Student: The target is thioredoxin from Actinomycetaceae: MATLEITTENLQDTIEKNDIVFLDFWADWCPPCRAFGPVFEAASREHPEMVFGKVDTESQPALAAAFKITSIPTLVAFRGGKQVFAQPGALNAQGLGRVIAEVAQ
The starting antibody Fv is: VH: EVQLVESGGGLVQPGGSLKLSCAASGFTFSRYIVHWVRQASGKGLEWVGRIDRKFKGGATAYAASMRGRLTISRDDSKNTAFLQMNSLKSDDTAMYYCVINMKVPFDQWGQGTLVTVSS VL: DIVMTQSPLSLSVTPGEPASISCRSSQSLLLILGHSILEWYLQKPGQSPQPLIYLQSNRFSGVPDRFSGSGSGTDFTLKIIRVEAEDAGTYYCMQSLKEPATFGQGTRLEIK

Here is the predicted structure of the unmutated complex.
Amino acid sequence: MATLEITTENLQDTIEKNDIVFLDFWADWCPPCRAFGPVFEAASREHPEMVFGKVDTESQPALAAAFKITSIPTLVAFRGGKQVFAQPGALNAQGLGRVIAEVAQ
Amino acid sequence: EVQLVESGGGLVQPGGSLKLSCAASGFTFSRYIVHWVRQASGKGLEWVGRIDRKFKGGATAYAASMRGRLTISRDDSKNTAFLQMNSLKSDDTAMYYCVINMKVPFDQWGQGTLVTVSS
Amino acid sequence: DIVMTQSPLSLSVTPGEPASISCRSSQSLLLILGHSILEWYLQKPGQSPQPLIYLQSNRFSGVPDRFSGSGSGTDFTLKIIRVEAEDAGTYYCMQSLKEPATFGQGTRLEIK
């Protein structure tokens, strides 16, 4: 599986043990989230050295609250265990590609 | 207005069975995990189990102390969750609450239904 | 399971005076970004528990600012600056970092 399900139990290990981690905060009922999901998954296959994690905001309310998620989808990125990016809204493949390149430099 | 209303409590003899209901209104019930928490008289709170959303597979989990005596189910068409309790013991006497995580952990509680297990 | 331990288990306070309740967890509740997954609830006499504080320090909607939560990792404190009569009841801390969710034993606050 190219993307990883993120919960309160695995978030910290994921962030600490991987150089670059992207988090997609989403829900099944959210049409823009359903549009973004395939874009996010495709990027995970193109970048096997990075972690692409999905946070189901319906099952992970503590994570949504901790990251102050007020709209979905929201993309968050970590580098070296530190948050370096957070943006609400669905991205297309080109937009996500630019964010990935920026986080990786 | 979000509401959770438990029912089905009552007096039952040791070894008996009881089915509790949690009726929900004011929100889209099928989107939420339903938890059960109990409180013995004058005692603390104890999580007893939960049921996930049916569209995610409806998986259940139970506290170890219940050792296969509980079954949690839900009927999303009726906005209702259920707690079937079997082989009841006197130390199962408690107020039983249904609870959901709406925005933050355990932020919506019902009023509870009392289960008394006594001869 | 993560064990949650509260102290004191009972507290009697004169109106207008401060109150402080401690909660300790057997494992760190710390999440990335400095948040710990630690909640406080108040159960007033004859009522179900109601949310008070979430993620260690955030007040739930409608909770007066005389309530504050603090701490990190394994040690947490709930403070009431000036206790009022309606604050009477039992206070519980809870963790939901790992299933099963677990509660402290409760601290009964009485108003003199």
């Amino acid at each position: 599986m190219a993307t990883l399900e993120i919960t309160t139990e695995n978030l910290q290990d994921t962030i600490e043990k991987n150089d670059i981690v992207f988090l997609d905060f989403w829900a099944d009922w959210c049409p823009p989230c359903r549009a973004f999901g395939p874009v996010f998954e495709a990027a995970s296959r193109e970048h096997p050295e990075m972690v692409f994690g999905k946070v189901d905001t319906e099952s992970q309310p503590a994570l949504a609250a901790a990251f102050k998620i007020t709209s979905i989808p929201t993309l968050v990125a970590f580098r070296g265990g530190k948050q370096v990016f957070a943006q609400p809204g669905a991205l297309n493949a080109q937009g996500l590609g630019r964010v990935i390149a920026e986080v990786a430099q | 207005e979000v509401q959770l209303v438990e029912s089905g409590g009552g007096l039952v003899q040791p070894g008996g069975s009881l089915k509790l209901s949690c009726a929900a209104s004011g929100f889209t019930f099928s989107r939420y995990i339903v938890h059960w928490v109990r409180q013995a008289s004058g005692k603390g709170l104890e999580w007893v189990g939960r049921i996930d959303r049916k569209f995610k597979g409806g998986a259940t989990a139970y506290a170890a102390s219940m050792r296969g005596r509980l079954t949690i189910s839900r009927d999303d068409s009726k906005n209702t969750a259920f707690l079937q309790m079997n082989s009841l013991k006197s130390d199962d006497t408690a107020m039983y609450y249904c609870v959901i995580n709406m925005k933050v952990p355990f932020d919506q509680w019902g009023q509870g239904t009392l289960v008394t297990v006594s001869s | 399971d993560i064990v949650m331990t509260q102290s004191p288990l009972s507290l009697s306070v004169t109106p207008g005076e401060p109150a402080s309740i401690s909660c300790r967890s057997s494992q760190s509740l710390l999440l990335i970004l400095g948040h710990s997954i630690l909640e406080w609830y108040l159960q007033k006499p004859g009522q179900s528990p109601q949310p008070l504080i979430y993620l260690q320090s955030n007040r739930f909607s409608g909770v007066p600012d005389r309530f504050s939560g603090s701490g990190s990792g394994t040690d947490f404190t709930l403070k009431i600056i000036r206790v009022e009569a309606e604050d009477a009841g039992t206070y519980y801390c809870m963790q939901s970092l790992k299933e099963p969710a677990t509660f402290g034993q409760g601290t009964r606050l009485e108003i003199k």
Where do they meet?

Tutor: The heavy chain faces the target's acidic Asp28, Asp56 and Glu58, along with Trp29 and Pro61. The light chain covers target Thr8, Glu9 and a largely helical, nonpolar surface including Leu11, Ile15, Ala62, Ala65 and Ala66. Antibody residues are marked heavy or light and numbered sequentially along each chain. All structures and binding outcomes here are computed, not measured.

Student: What does light L31R + L55R do?

Tutor: Predicted binding is far weaker. Light Leu31 lies against target Leu11 and Leu63, and light Leu55 against the three alanines. With arginines, no reliable pose emerges. Burying charge on this nonpolar surface is probably costly, though neither substitution is isolated.

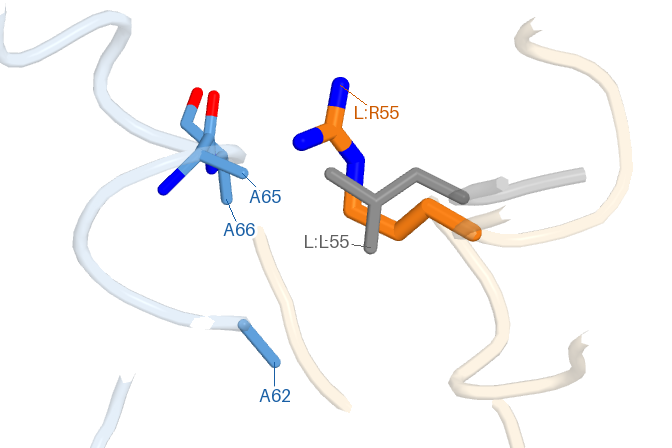
Light L55R is shown by target Ala62, Ala65 and Ala66, with the old side chain gray, the new one orange and target residues blue. Dashes in these pictures mark polar contacts in a single prediction; only those that persist from model to model count as bonds in the text.

Student: And heavy R31Y + K56I + P105R with light I32V?

Tutor: This variant is computed to be strongly unfavorable, and its placement is uncertain. It removes heavy Lys56, which forms salt bridges with target Asp28 and Asp56, and alters residues touching target Trp29, Ala62 and the Ile15 region. Any of these could matter.

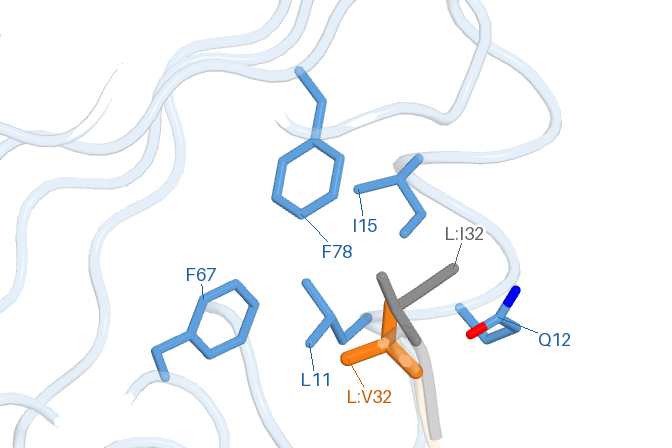
Light I32V is shown near target Leu11, Gln12, Ile15, Phe67 and Phe78.

Student: What about heavy D52M + light L97F?

Tutor: Predicted affinity is higher, so this becomes the parent sequence, the one later variants build on. Heavy Met52 grazes target Ser59, where aspartate had no steady contact. Light Phe97 keeps the packing and backbone hydrogen bond to target Thr8. Heavy Arg53 gains a salt bridge to target Asp28, while light Glu99 loses its bond to target Glu9. Removing an acid near an acidic patch may help.

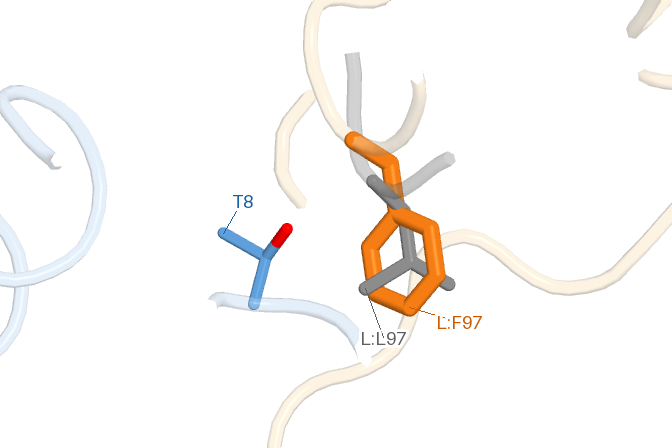
Light L97F is shown beside target Thr8.

Student: How does heavy N101V fare?

Tutor: Predicted affinity is much lower. Heavy Asn101 rests on target Pro61, and valine leaves no trustworthy pose. Its branched, nonpolar shape may not suit this spot.

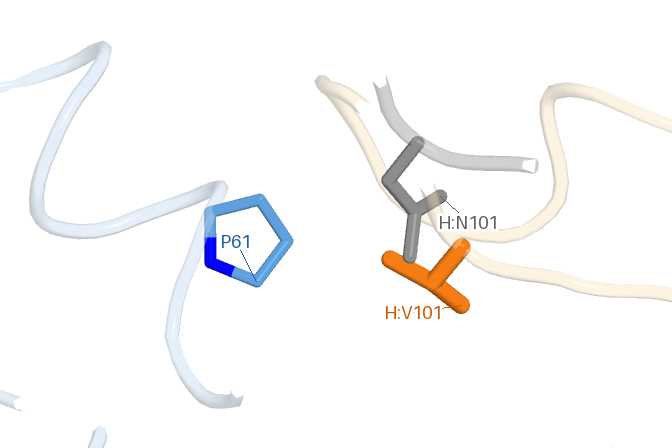
Heavy N101V is shown beside target Pro61.

Student: And heavy Y32F + K56E?

Tutor: The pair is computed to be unfavorable. Either ring at heavy 32 only brushes target Glu58. Heavy Glu56 replaces a salt bridge to target Asp56 with neighboring negative charges, so repulsion is the likelier cause.

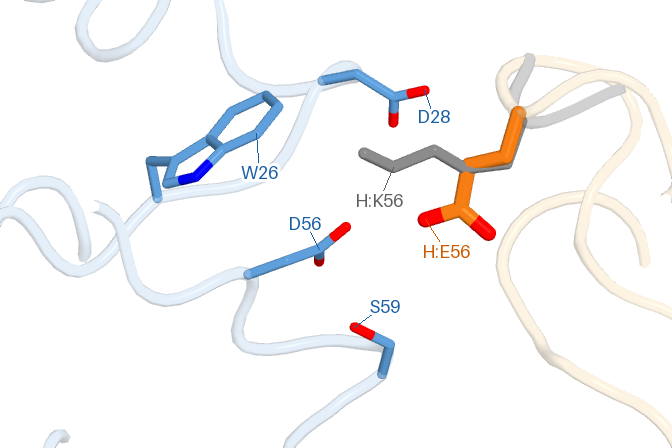
Heavy K56E is shown near target Asp28 and Asp56.

Student: What happens with light S96D?

Tutor: Predicted binding is much weaker. Light Ser96 has no steady target contact and the variant cannot be placed reliably, so contacts do not explain this.

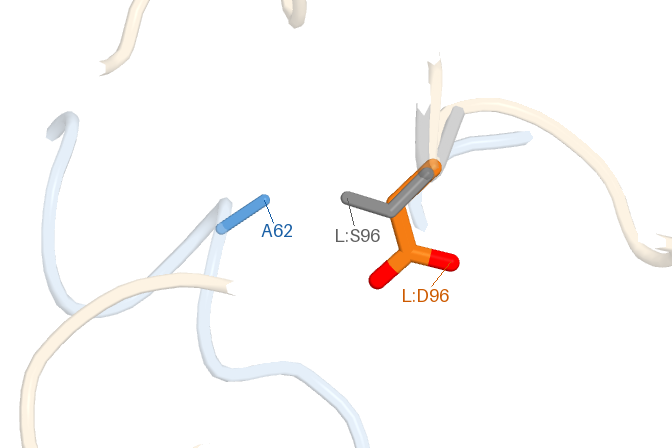
Light S96D is shown with target Ala62.

Student: And heavy Y32R?

Tutor: It is computed to be favorable and joins the parent sequence. Where tyrosine hardly reaches target Glu58, arginine forms a salt bridge. Its length and positive charge plausibly account for the gain.

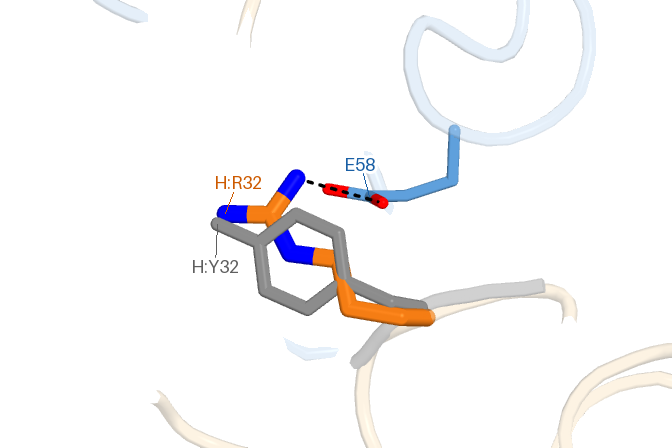
Heavy Y32R is shown beside target Glu58.

Student: What about heavy F55Y?

Tutor: Predicted affinity is essentially unchanged, and the parent sequence stays. Both rings lie against target Asp28, and the hydroxyl seems to add little.

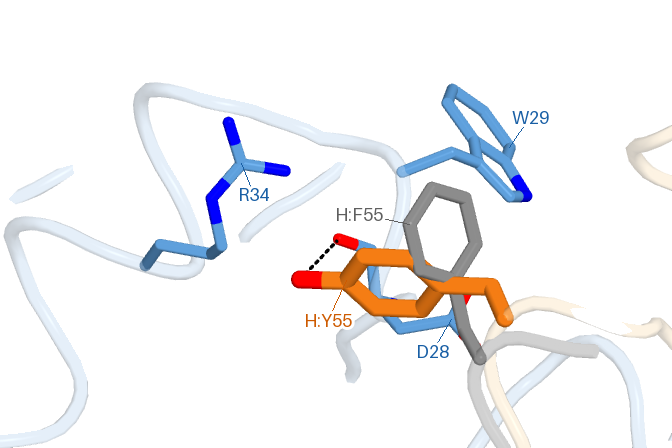
Heavy F55Y is shown near target Asp28, Trp29 and Arg34.

Student: How about heavy P105A + light L33S?

Tutor: That gives weaker predicted binding. Heavy 105 loses target Ala62, and light 33 shifts from target Phe67 to Ala66. Heavy Asn101 also leaves target Pro61. New hydrogen bonds to target Ser59 and Glu9 apparently do not repay the lost nonpolar packing.

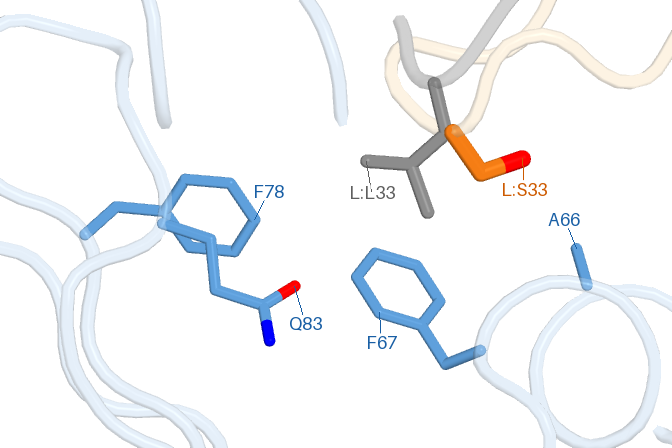
Light L33S is shown near target Ala66 and Phe67.

Student: And heavy R53S + light L30N?

Tutor: Predicted binding is far stronger, making this the parent sequence. Heavy 53 gives up salt bridges to target Asp28 and Asp56, but serine hydrogen-bonds to target Glu58 through both backbone and side chain. Heavy Lys56 picks up the bridge to Asp28, while heavy Arg32 loses its own to Glu58. Light 30 only skims target Gln12 either way. The small serine may let the loop settle better, although the substitutions are not separated.

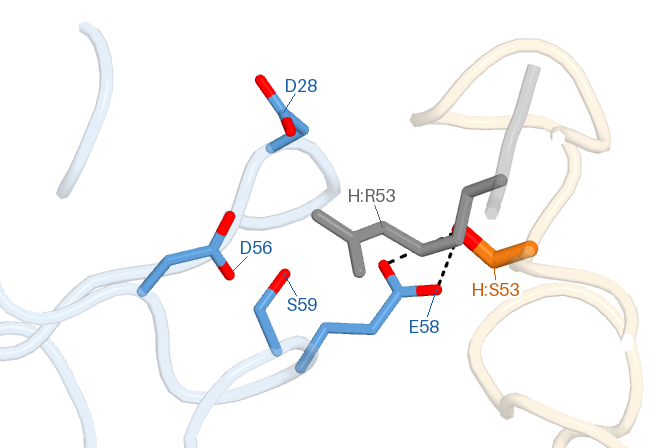
Heavy R53S is shown among target Asp28, Asp56, Glu58 and Ser59.

Student: What of heavy R31K + S53N with light S36V + F97L?

Tutor: Predicted affinity is lower. Heavy Asn53 lacks serine's hydrogen bonds to target Glu58, though the heavy Arg32 salt bridge returns. Light Leu97 keeps target Thr8 but loses Glu9. Heavy 31 still meets target Trp29, and light 36 still has no steady contact, so I suspect heavy 53 or light 97.

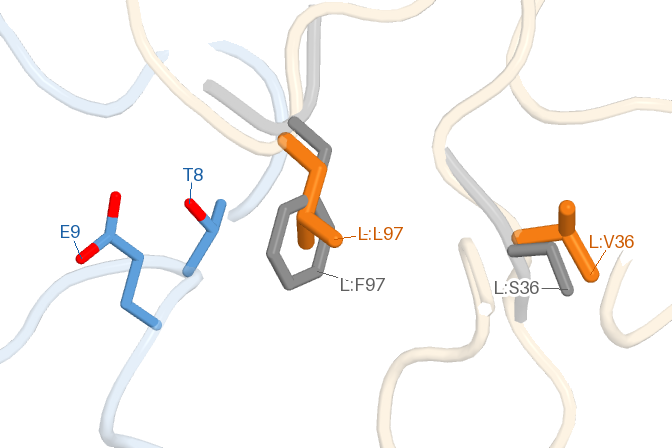
Light F97L + S36V is shown with target Thr8 and Glu9.

Student: What does heavy F55Y do in the present parent sequence?

Tutor: It is computed to be about neutral and is not kept. Either ring now contacts both Asp28 and Trp29 of the target.

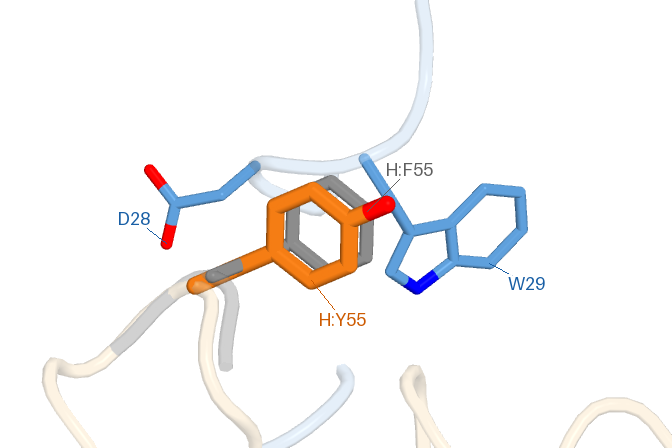
Heavy F55Y is shown beside target Asp28 and Trp29.

Student: And heavy R31P + V104I + P105L with light F97S?

Tutor: Predicted affinity is far lower. Light Ser97 loses target Thr8 and Glu9, including the backbone hydrogen bond, which suggests that a bulky side chain holds that backbone in place. Heavy Ile104 loosens from target Ala65, and heavy Leu105 keeps target Pro61 but loses Ala62. Heavy Pro31 still touches target Trp29. The blame cannot be divided.

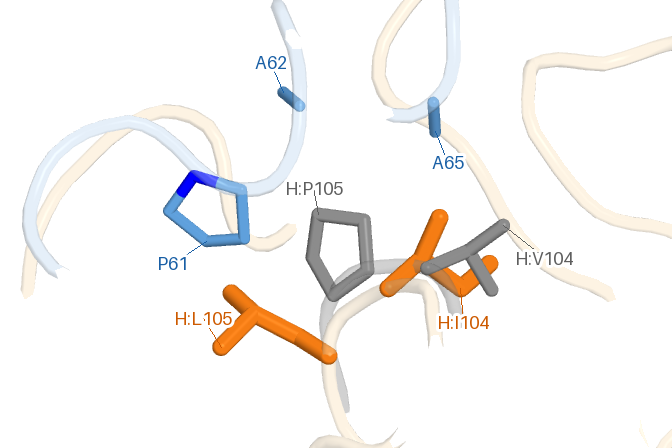
Heavy P105L + V104I is shown by target Pro61, Ala62 and Ala65.

Student: What about heavy N101D?

Tutor: Predicted binding is about the same, so asparagine stays. Aspartate also sits on target Pro61. Given the valine result, a polar side chain of this shape seems to matter more than its charge.

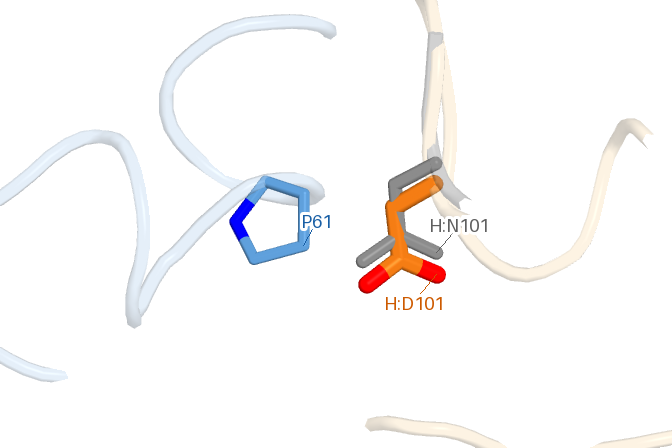
Heavy N101D is shown beside target Pro61.

Student: And heavy R31Y + F55Y with light H35L + I37A?

Tutor: The set is computed to be favorable and becomes the parent sequence. Both tyrosines keep contact with target Trp29, and light Leu35 with target Ala66. Light Ala37 largely withdraws from target Thr8 and Ala62, and light Leu31 moves onto them from target Leu11 and Leu63. A ring beside tryptophan or leucine on alanine may fit better. Since heavy F55Y alone is neutral, the gain probably involves the others.

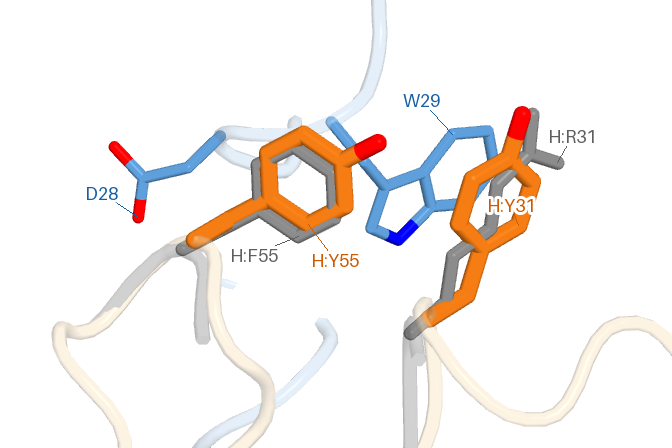
Heavy F55Y + R31Y is shown by target Asp28 and Trp29.

Student: How does heavy Y55F + K56R + K103G with light L35A fare?

Tutor: It has weaker predicted binding. Heavy Phe55 keeps its packing, heavy Arg56 keeps the salt bridges, and heavy 103 remains marginal. However, light Ala35 scarcely reaches target Ala66, and heavy Ser53 loses its hydrogen bonds to target Glu58. These losses may outweigh the restored heavy Arg32 salt bridge.

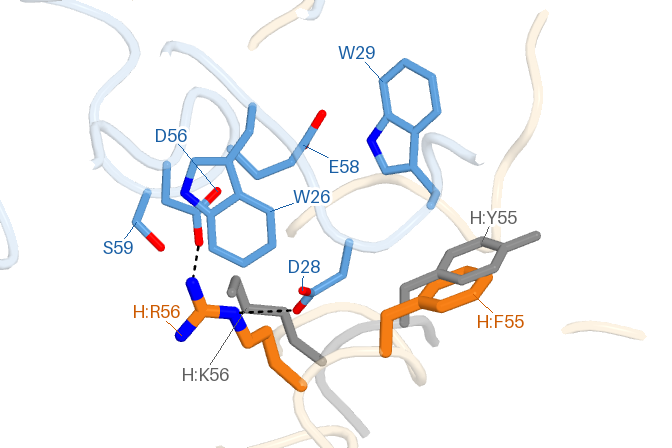
Heavy K56R + Y55F is shown near target Asp28, Trp29, Asp56 and Glu58.

Student: And heavy Y55N + light F97H?

Tutor: This is computed to be unfavorable. Heavy Asn55 holds target Asp28 but loses Trp29, while light His97 keeps its contacts and adds a hydrogen bond to the target's Thr8 backbone. Losing the ring at heavy 55 is a plausible cause, though it is not isolated.

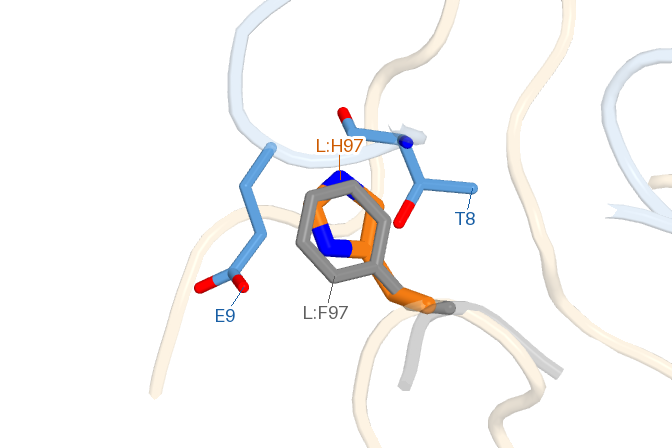
Light F97H is shown beside target Thr8 and Glu9.

Student: Which design comes out best overall?

Tutor: The one carrying heavy R31Y + Y32R + D52M + R53S + F55Y and light L30N + H35L + I37A + L97F. Its predicted binding is far stronger than the starting design's, and its interface is modelled with confidence. Its sequence is: VH: EVQLVESGGGLVQPGGSLKLSCAASGFTFSYRIVHWVRQASGKGLEWVGRIMSKYKGGATAYAASMRGRLTISRDDSKNTAFLQMNSLKSDDTAMYYCVINMKVPFDQWGQGTLVTVSS VL: DIVMTQSPLSLSVTPGEPASISCRSSQSLNLILGLSALEWYLQKPGQSPQPLIYLQSNRFSGVPDRFSGSGSGTDFTLKIIRVEAEDAGTYYCMQSFKEPATFGQGTRLEIK

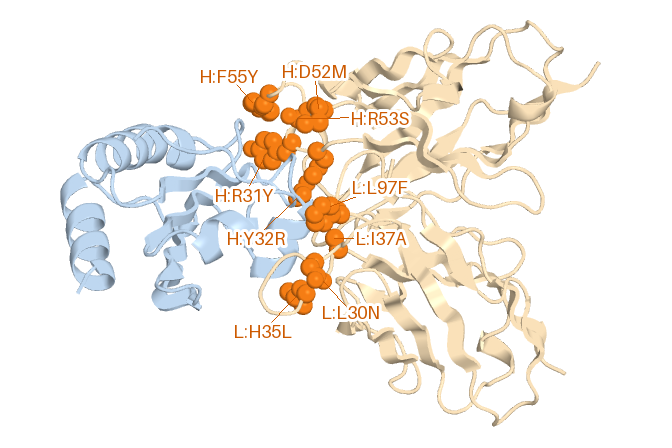
The final complex is shown with the target pale blue, the antibody pale orange and side chains that differ from the start as orange spheres.

Student: So what does this target want from a binder?

Tutor: At the acidic patch, the predictions favor a positive residue at heavy 56 for target Asp28 and Asp56, and a small hydrogen-bonding serine at heavy 53 for target Glu58, with uncharged methionine beside it. Rings at heavy 31 and 55 cover target Trp29. More salt bridges are not automatically better.

On the helical surface, they favor asparagine or aspartate at heavy 101 against target Pro61, and compact heavy Val104 and Pro105 nearby. Nonpolar light Leu31, Ile32, Leu35 and Leu55 cover the adjoining hydrophobic face, while bulky light Phe97 lies over target Thr8 and Glu9.

They disfavor acids at heavy 56 or light 96, valine at heavy 101, arginines facing the nonpolar surface, and serine at light 33 or 97. Many of these preferences come from combined substitutions, so they are less certain for any single position.